The target is an integrase DNA-binding domain-containing protein from Nitrosomonas, and the sequence used may be a single domain of it. Its site consists of several strands and adjoining loops, where lysines and arginines lie beside a patch of small, aliphatic and aromatic residues.

Target sequence: MLTDTAIRNAKPKDKPYKMADSGGLYLLVKSAGKYWRMHYRYADKRKTLAIGVYPTVNLLSARKKRDEARDLLIKEIDPVLVKAISKQVKKYAHENTFQTIALEWHAKQSATWAESTSLAPI

The binder is a nanobody (VHH), numbered sequentially along its chain, and starts as: DVQLVESGGGLVQAGGSLRLSCAASGFLFSDYDMYWGRQAPGKGREWVSDIDGDDGDTYYASSVKGRFTISRDNAKNTLYLQMNNLKPEDTALYYCVKEPDIWDGDGGDVWGQGTQVTVSS

Structure prediction before any mutation:
């Protein structure tokens, strides 16, 4: 398991290297920086999820993102696909902020109305 | 047991090319990162090039970048190093190396016996 001290003191070498935590989470150390990644298997393939860049993403945050990815895997959902979809939704929302706010407000109203009645409209 | 058998070394003139091969057995080859190391006469072991097992990312030491190309064929359990524009300073015993699973507490790098590359000027 990694410690904050070990991560902070990790220095790049000529060869990129990996520092293992647990649950497939590791820190890739290379000259350009320190990168959180996660190895996992999905549909009989070994895959890698890019989680973020140290120190912007610290150890606790990296572990939380790992755990979220593991929860998706339990549900048989590929975390890489969810990340790709989330990026596309954020790009759309950035370009259509007013419409996105209005839709979000409407969705909240519909959910509140549905919770107060057993016959929720569409 | 893990076995790594290198081949394709030899004597070549400067500016020439060689292709090294490493036949791997005793482990699920596609699951592991692999690299080439080398040891020049009277010197320590030096990392040359690395290839990731799952997404195929490649990395090179600055001394070989642009001249050497690492690749792998997971169906044949074989690691390759294409070496172009060879220089006398590339003269070394070249090793195929299996990296451990980074969560395996007992694991270390496993080195082959090596194949000699000699570059004459």
């Amino acid at each position: 398991m990694l410690t904050d001290t070990a991560i902070r003191n990790a220095k790049p070498k000529d060869k990129p290297y990996k520092m293992a935590d647990s649950g497939g989470l590791y820190l890739l150390v290379k000259s350009a920086g320190k990168y959180w990644r996660m190895h996992y298997r999905y549909a009989d393939k070994r895959k890698t999820l890019a989680i973020g860049v140290y120190p912007t993403v610290n150890l606790l945050s990296a572990r939380k993102k790992r755990d979220e990815a593991r929860d998706l895997l339990i549900k048989e959902i590929d975390p890489v696909l969810v990340k790709a979809i989330s990026k596309q939704v954020k790009k759309y929302a950035h370009e259509n902020t007013f419409q996105t706010i209005a839709l979000e407000w409407h969705a909240k109203q519909s959910a509140t109305w549905a919770e107060s009645t057993s016959l929720a409209p569409i | 047991d893990v076995q790594l058998v290198e081949s394709g070394g030899g004597l070549v003139q400067a500016g020439g090319s060689l292709r090294l091969s490493c036949a791997a057995s005793g482990f699920l080859f596609s699951d592991y990162d692999m690299y080439w190391g080398r040891q020049a006469p009277g010197k320590g072991r030096e990392w040359v090039s690395d290839i990731d097992g799952d997404d195929g990312d490649t990395y090179y030491a600055s001394s070989v970048k642009g001249r050497f190309t690492i690749s792998r064929d997971n169906a044949k359990n074989t690691l390759y190093l294409q070496m172009n524009n060879l220089k006398p300073e590339d003269t070394a015993l070249y090793y195929c190396v299996k990296e451990p699973d980074i969560w395996d507490g007992d694991g270390g790098d496993v080195w082959g016996q090596g194949t000699q590359v000699t570059v004459s000027s």

Each step alters the template, meaning the best design so far. All structures and changes in binding come from a model's predictions for each variant, and none is measured.

The first step, W103D, replaces a CDR3 tryptophan that rests against target Ala20, Gly24, Leu25, Tyr26 and His39. The substitution is predicted to diminish binding. The variant cannot be placed reliably on the target, but a short, charged side chain is probably a poor cover for this largely nonpolar patch. The template keeps Trp103.

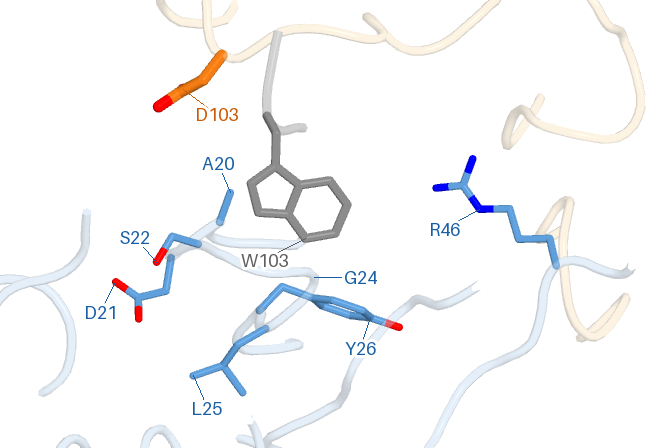
W103D is overlaid on the template's pose, with the old side chain in gray, the new one in orange, and target residues including Ala20, Leu25 and Tyr26 in blue. Each close-up shows one of several predicted models, with close polar atoms joined by dashes; only those that persist from model to model count as bonds in the text.

D33W in CDR1 and D52E in CDR2 together alter two aspartates that each form a salt bridge with target Lys18. The pair is predicted to diminish binding greatly and is dropped. Its geometry is uncertain. Tryptophan removes a charge and adds bulk, while glutamate moves a charge outward, and either could upset the pairing with the lysine.

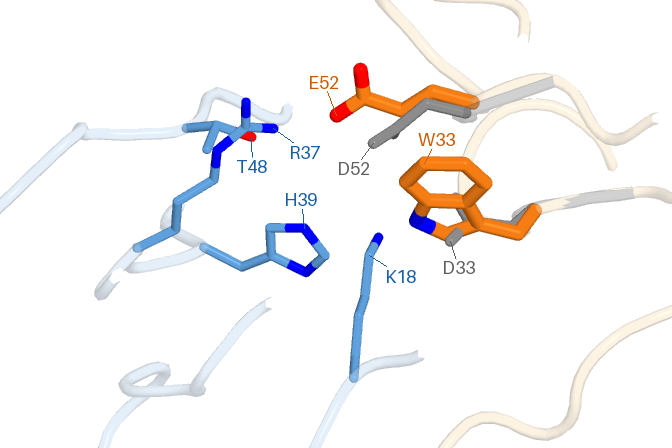
D33W and D52E are overlaid on the template's pose near target Lys18, Arg37, His39 and Thr48.

I102F puts an aromatic ring in place of the CDR3 isoleucine that lies against target Lys18, Ala20 and Tyr26. Binding is predicted to diminish, so the isoleucine stays. No dependable contacts emerge. Since both residues are hydrophobic, the position may select for size and shape as well.

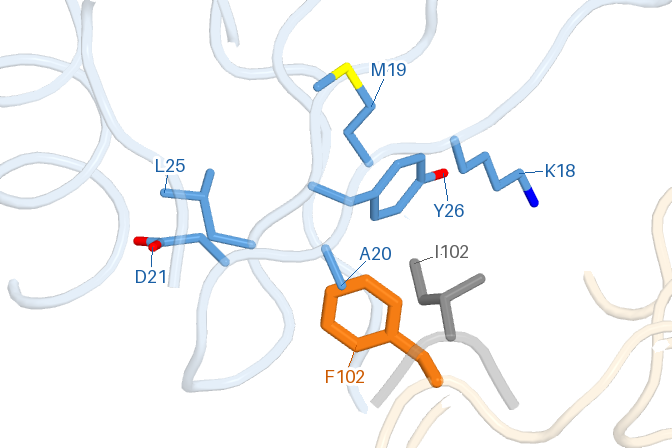
I102F is superimposed on the template beside target Lys18, Ala20 and Tyr26.

The next step combines D31A with W103Y. Binder Asp31, in CDR1, has a salt bridge to target Arg41 and a backbone hydrogen bond to Arg46, while binder Trp103 covers the patch around target Leu25. The combination is predicted to diminish binding sharply and is discarded. The complex is unresolved, and the loss could reflect the missing charge, the smaller ring or both.

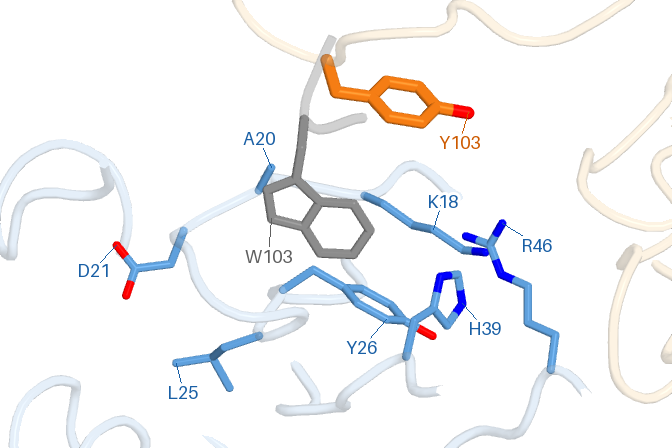
W103Y is shown in the template's pose with target Ala20, Leu25, Tyr26 and His39.

I102P and D106G both fall in CDR3, where the isoleucine touches target Lys18, Ala20 and Tyr26 and the aspartate has no lasting partner on the target. Together they are predicted to diminish binding, and neither is kept. The new contacts are uncertain. Proline restricts a backbone and glycine loosens it, so either might reshape the loop.

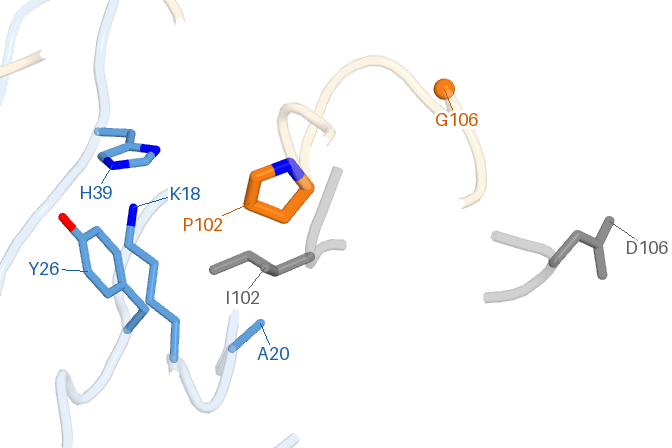
I102P and D106G are shown with target Lys18, Ala20, Tyr26 and His39.

I102P is then made alone, replacing the same isoleucine while binder Asp106 stays. This too is predicted to diminish binding, again without a trustworthy placement, and the template is unchanged. Proline is thus enough to cause a loss without D106G, perhaps because its ring cannot reach the surface that isoleucine covers.

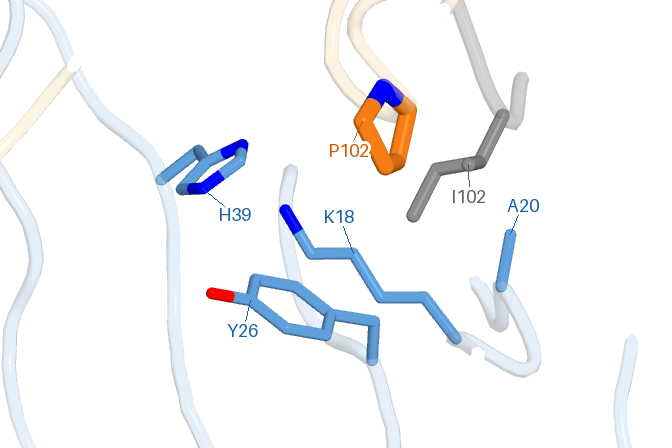
I102P appears beside target Lys18, Ala20, Tyr26 and His39.

W103G removes the whole side chain that spans target Ala20, Gly24, Leu25, Tyr26 and His39. It is predicted to diminish binding severely and is not retained. Although the model settles on no arrangement, lost nonpolar contact and a more flexible CDR3 are likely causes. The result agrees with W103D in suggesting that this patch needs broad coverage.

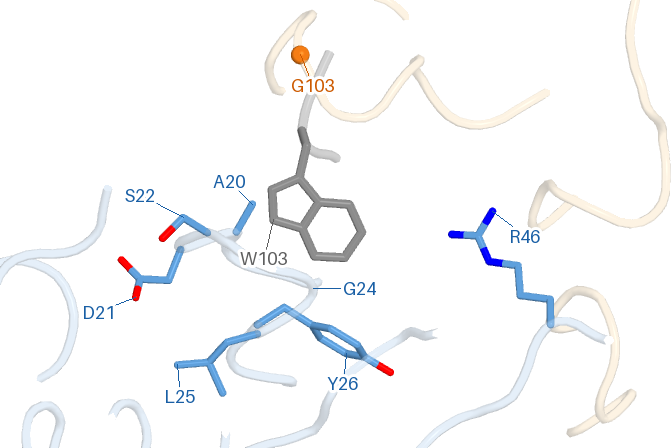
W103G is overlaid on the template's pose near target Ala20, Gly24, Leu25 and Tyr26.

D31E lengthens the binder acid that engages target Arg41 and Arg46, and Y59R, in the same step, replaces a CDR2 tyrosine lying against target Pro16. Binding is predicted to diminish greatly, and both original residues stay. The variant's orientation is unclear. Arginine may be repelled by this basic site, or glutamate may overreach its partner, but the two effects cannot be separated.

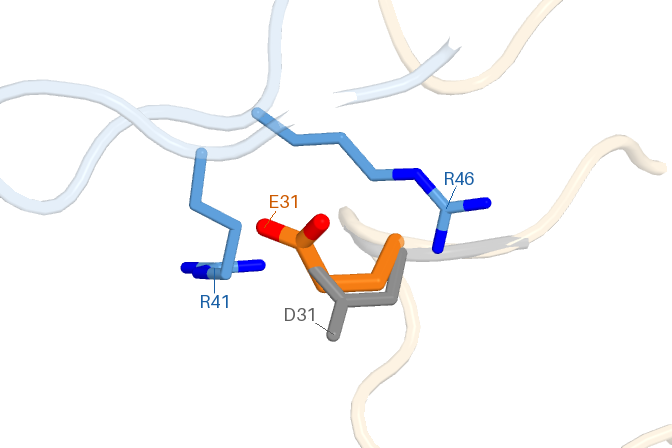
D31E is superimposed on the template next to target Arg41 and Arg46.

D54N converts a CDR2 aspartate, which touches target Arg46 and hydrogen bonds to Thr48, into its neutral amide. The substitution is predicted to diminish binding strongly and is set aside. No reliable structure results. Because the two side chains are nearly the same size, the position probably depends on the negative charge or on having two oxygens to accept hydrogen bonds.

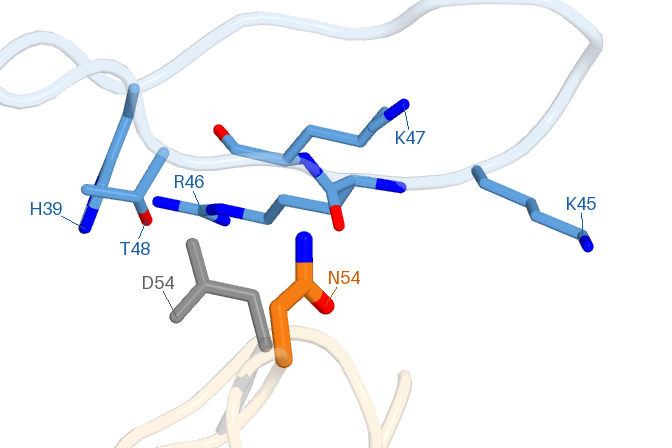
D54N is shown in the template's pose with target His39, Arg46 and Thr48.

E99Q makes a similar acid-to-amide exchange in CDR3, at a glutamate that forms a salt bridge with target Lys15. It is predicted to boost binding greatly, and the variant becomes the template. Gln99 holds the same lysine through a hydrogen bond. Elsewhere, binder Asp54 gains packing and a hydrogen bond with target His39, binder Tyr59 gains a hydrogen bond to target Lys30, and binder Asp57 loses its salt bridge to target Arg37. Since binder Asp50 already pairs with Lys15, the amide may relieve crowding of negative charges while preserving a polar contact.

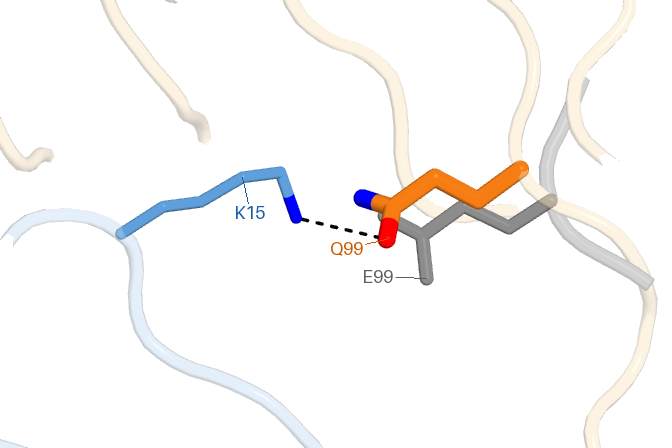
E99Q is shown with target Lys15.

On the new template, I102R introduces a long, positive side chain where isoleucine meets target Lys18, Ala20 and Tyr26. The change is predicted to diminish binding sharply, so Ile102 remains. The arginine's contacts cannot be assigned, though repulsion from the lysine and a poor fit to a compact nonpolar surface are both plausible.

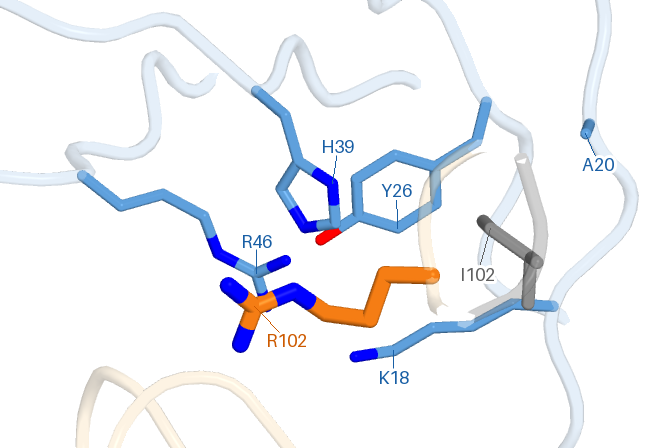
I102R is overlaid on the template's pose near target Lys18, Ala20, Tyr26 and Arg46.

L28Q in CDR1 and D106N in CDR3 replace two residues that make no persistent contact with the target. The pair is predicted to boost binding, and both substitutions enter the template. Neither new residue engages the target steadily, so the contacts do not explain the gain, and it cannot be assigned to either substitution.

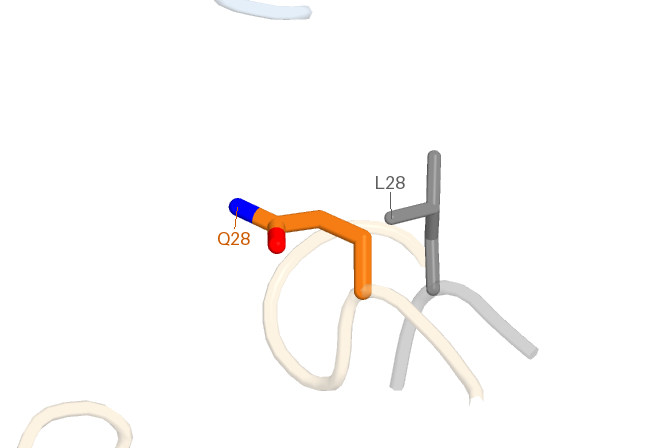
L28Q is shown with no target residue near enough to be drawn.

Q99D exchanges the glutamine that hydrogen bonds to target Lys15 for a shorter, acidic residue. Binding is predicted to diminish greatly, and Gln99 is retained. The variant has no well-defined placement. With both glutamate and aspartate ranking far below glutamine, negative charge appears unfavorable here despite the nearby lysine.

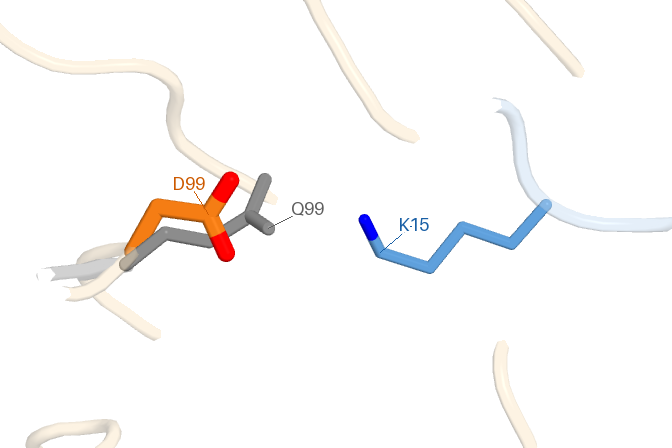
Q99D is superimposed on the template beside target Lys15.

D33S and D54E alter two binder aspartates that both form salt bridges with target Lys18 in the current template. Asp54 also hydrogen bonds to target Tyr26, His39 and Thr48 and fits closely against the latter two. The step is predicted to diminish binding strongly and is not adopted. Its contacts are unresolved. Serine gives up a charge and glutamate may be too long for this polar network, but neither is tested alone.

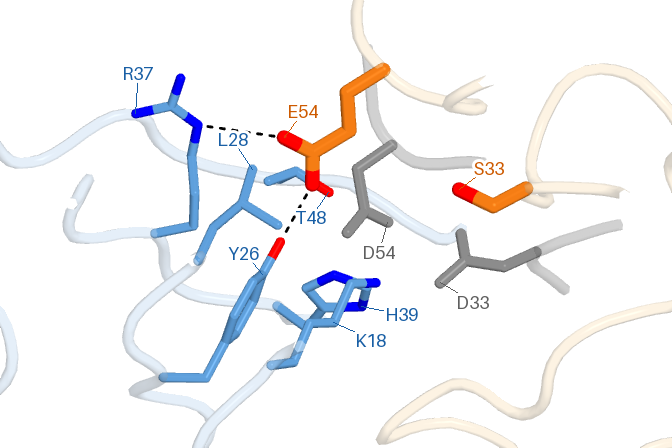
D54E and D33S appear with target Lys18, Tyr26, His39 and Thr48.

D50Y replaces a CDR2 aspartate that forms a salt bridge with target Lys15. The substitution is predicted to boost binding and is carried forward. Tyr50 lies against target Lys15 and Pro16, while binder Trp47 loses contact with that proline and binder Asp31 loses its salt bridge to target Arg41. The lysine's hydrocarbon stem and the proline ring offer a surface suited to an aromatic residue, and covering it probably outweighs the lost interactions.

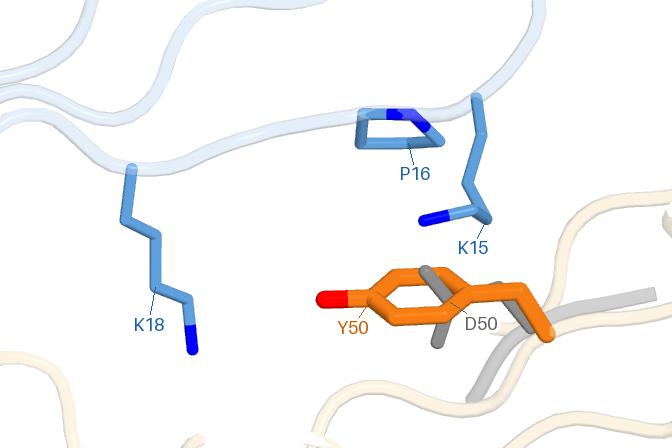
D50Y is shown with target Lys15, Pro16 and Lys18.

D55E adds a methylene to a CDR2 aspartate that sits against target Arg37 and forms a salt bridge with it. This is predicted to diminish binding, and the template keeps Asp55. Glu55 only grazes target Arg37, Thr48 and Ala50. Binder Asp57 switches its salt bridge from target Lys30 to Arg37, and binder Asp31 pairs again with target Arg41. The shorter acid seems to place its charge better, and the rearrangement apparently does not compensate.

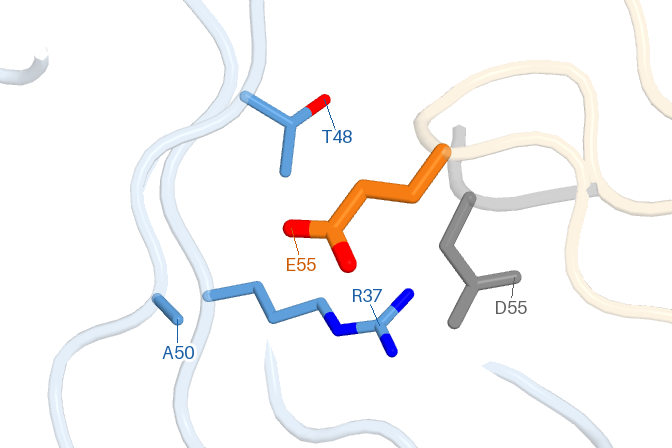
D55E appears beside target Arg37, Thr48 and Ala50.

The best design in the series carries L28Q, D50Y, E99Q and D106N, which together are predicted to boost binding greatly over the start. Its interface is modelled with confidence.

Final sequence: DVQLVESGGGLVQAGGSLRLSCAASGFQFSDYDMYWGRQAPGKGREWVSYIDGDDGDTYYASSVKGRFTISRDNAKNTLYLQMNNLKPEDTALYYCVKQPDIWDGNGGDVWGQGTQVTVSS

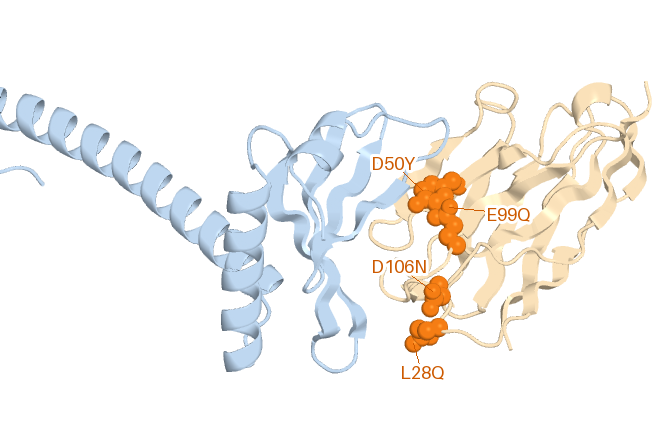
The final complex is shown with the target in pale blue, the binder in pale orange, and the side chains that differ from the start as orange spheres.

The predictions favor a binder that meets the target's basic strands with short acids. Binder Asp33, Asp52 and Asp54 surround target Lys18, Asp52 and Asp55 pair with target Arg37, and Asp57 and Asp101 reach target Lys30 and Arg46, respectively. Single substitutions support aspartate at positions 54 and 55, whereas the evidence at 31, 33 and 52 comes only from paired changes. The patch around target Ala20 and Tyr26 is best served by a branched aliphatic residue and a large aromatic one, binder Ile102 and Trp103.

At the target loop bearing Lys15 and Pro16, the predictions prefer neutral partners: a hydrogen-bonding glutamine at binder position 99 and tyrosine at 50, alongside the binder's Tyr35, Trp47 and Tyr59. They argue against an acid at 99, an amide at 54, a longer acid at 55, phenylalanine, proline or arginine at 102, and a small residue at 103. On this basic target, the predicted value of a negative charge depends on where it sits, and a hydrogen bond or an aromatic contact can outrank a salt bridge.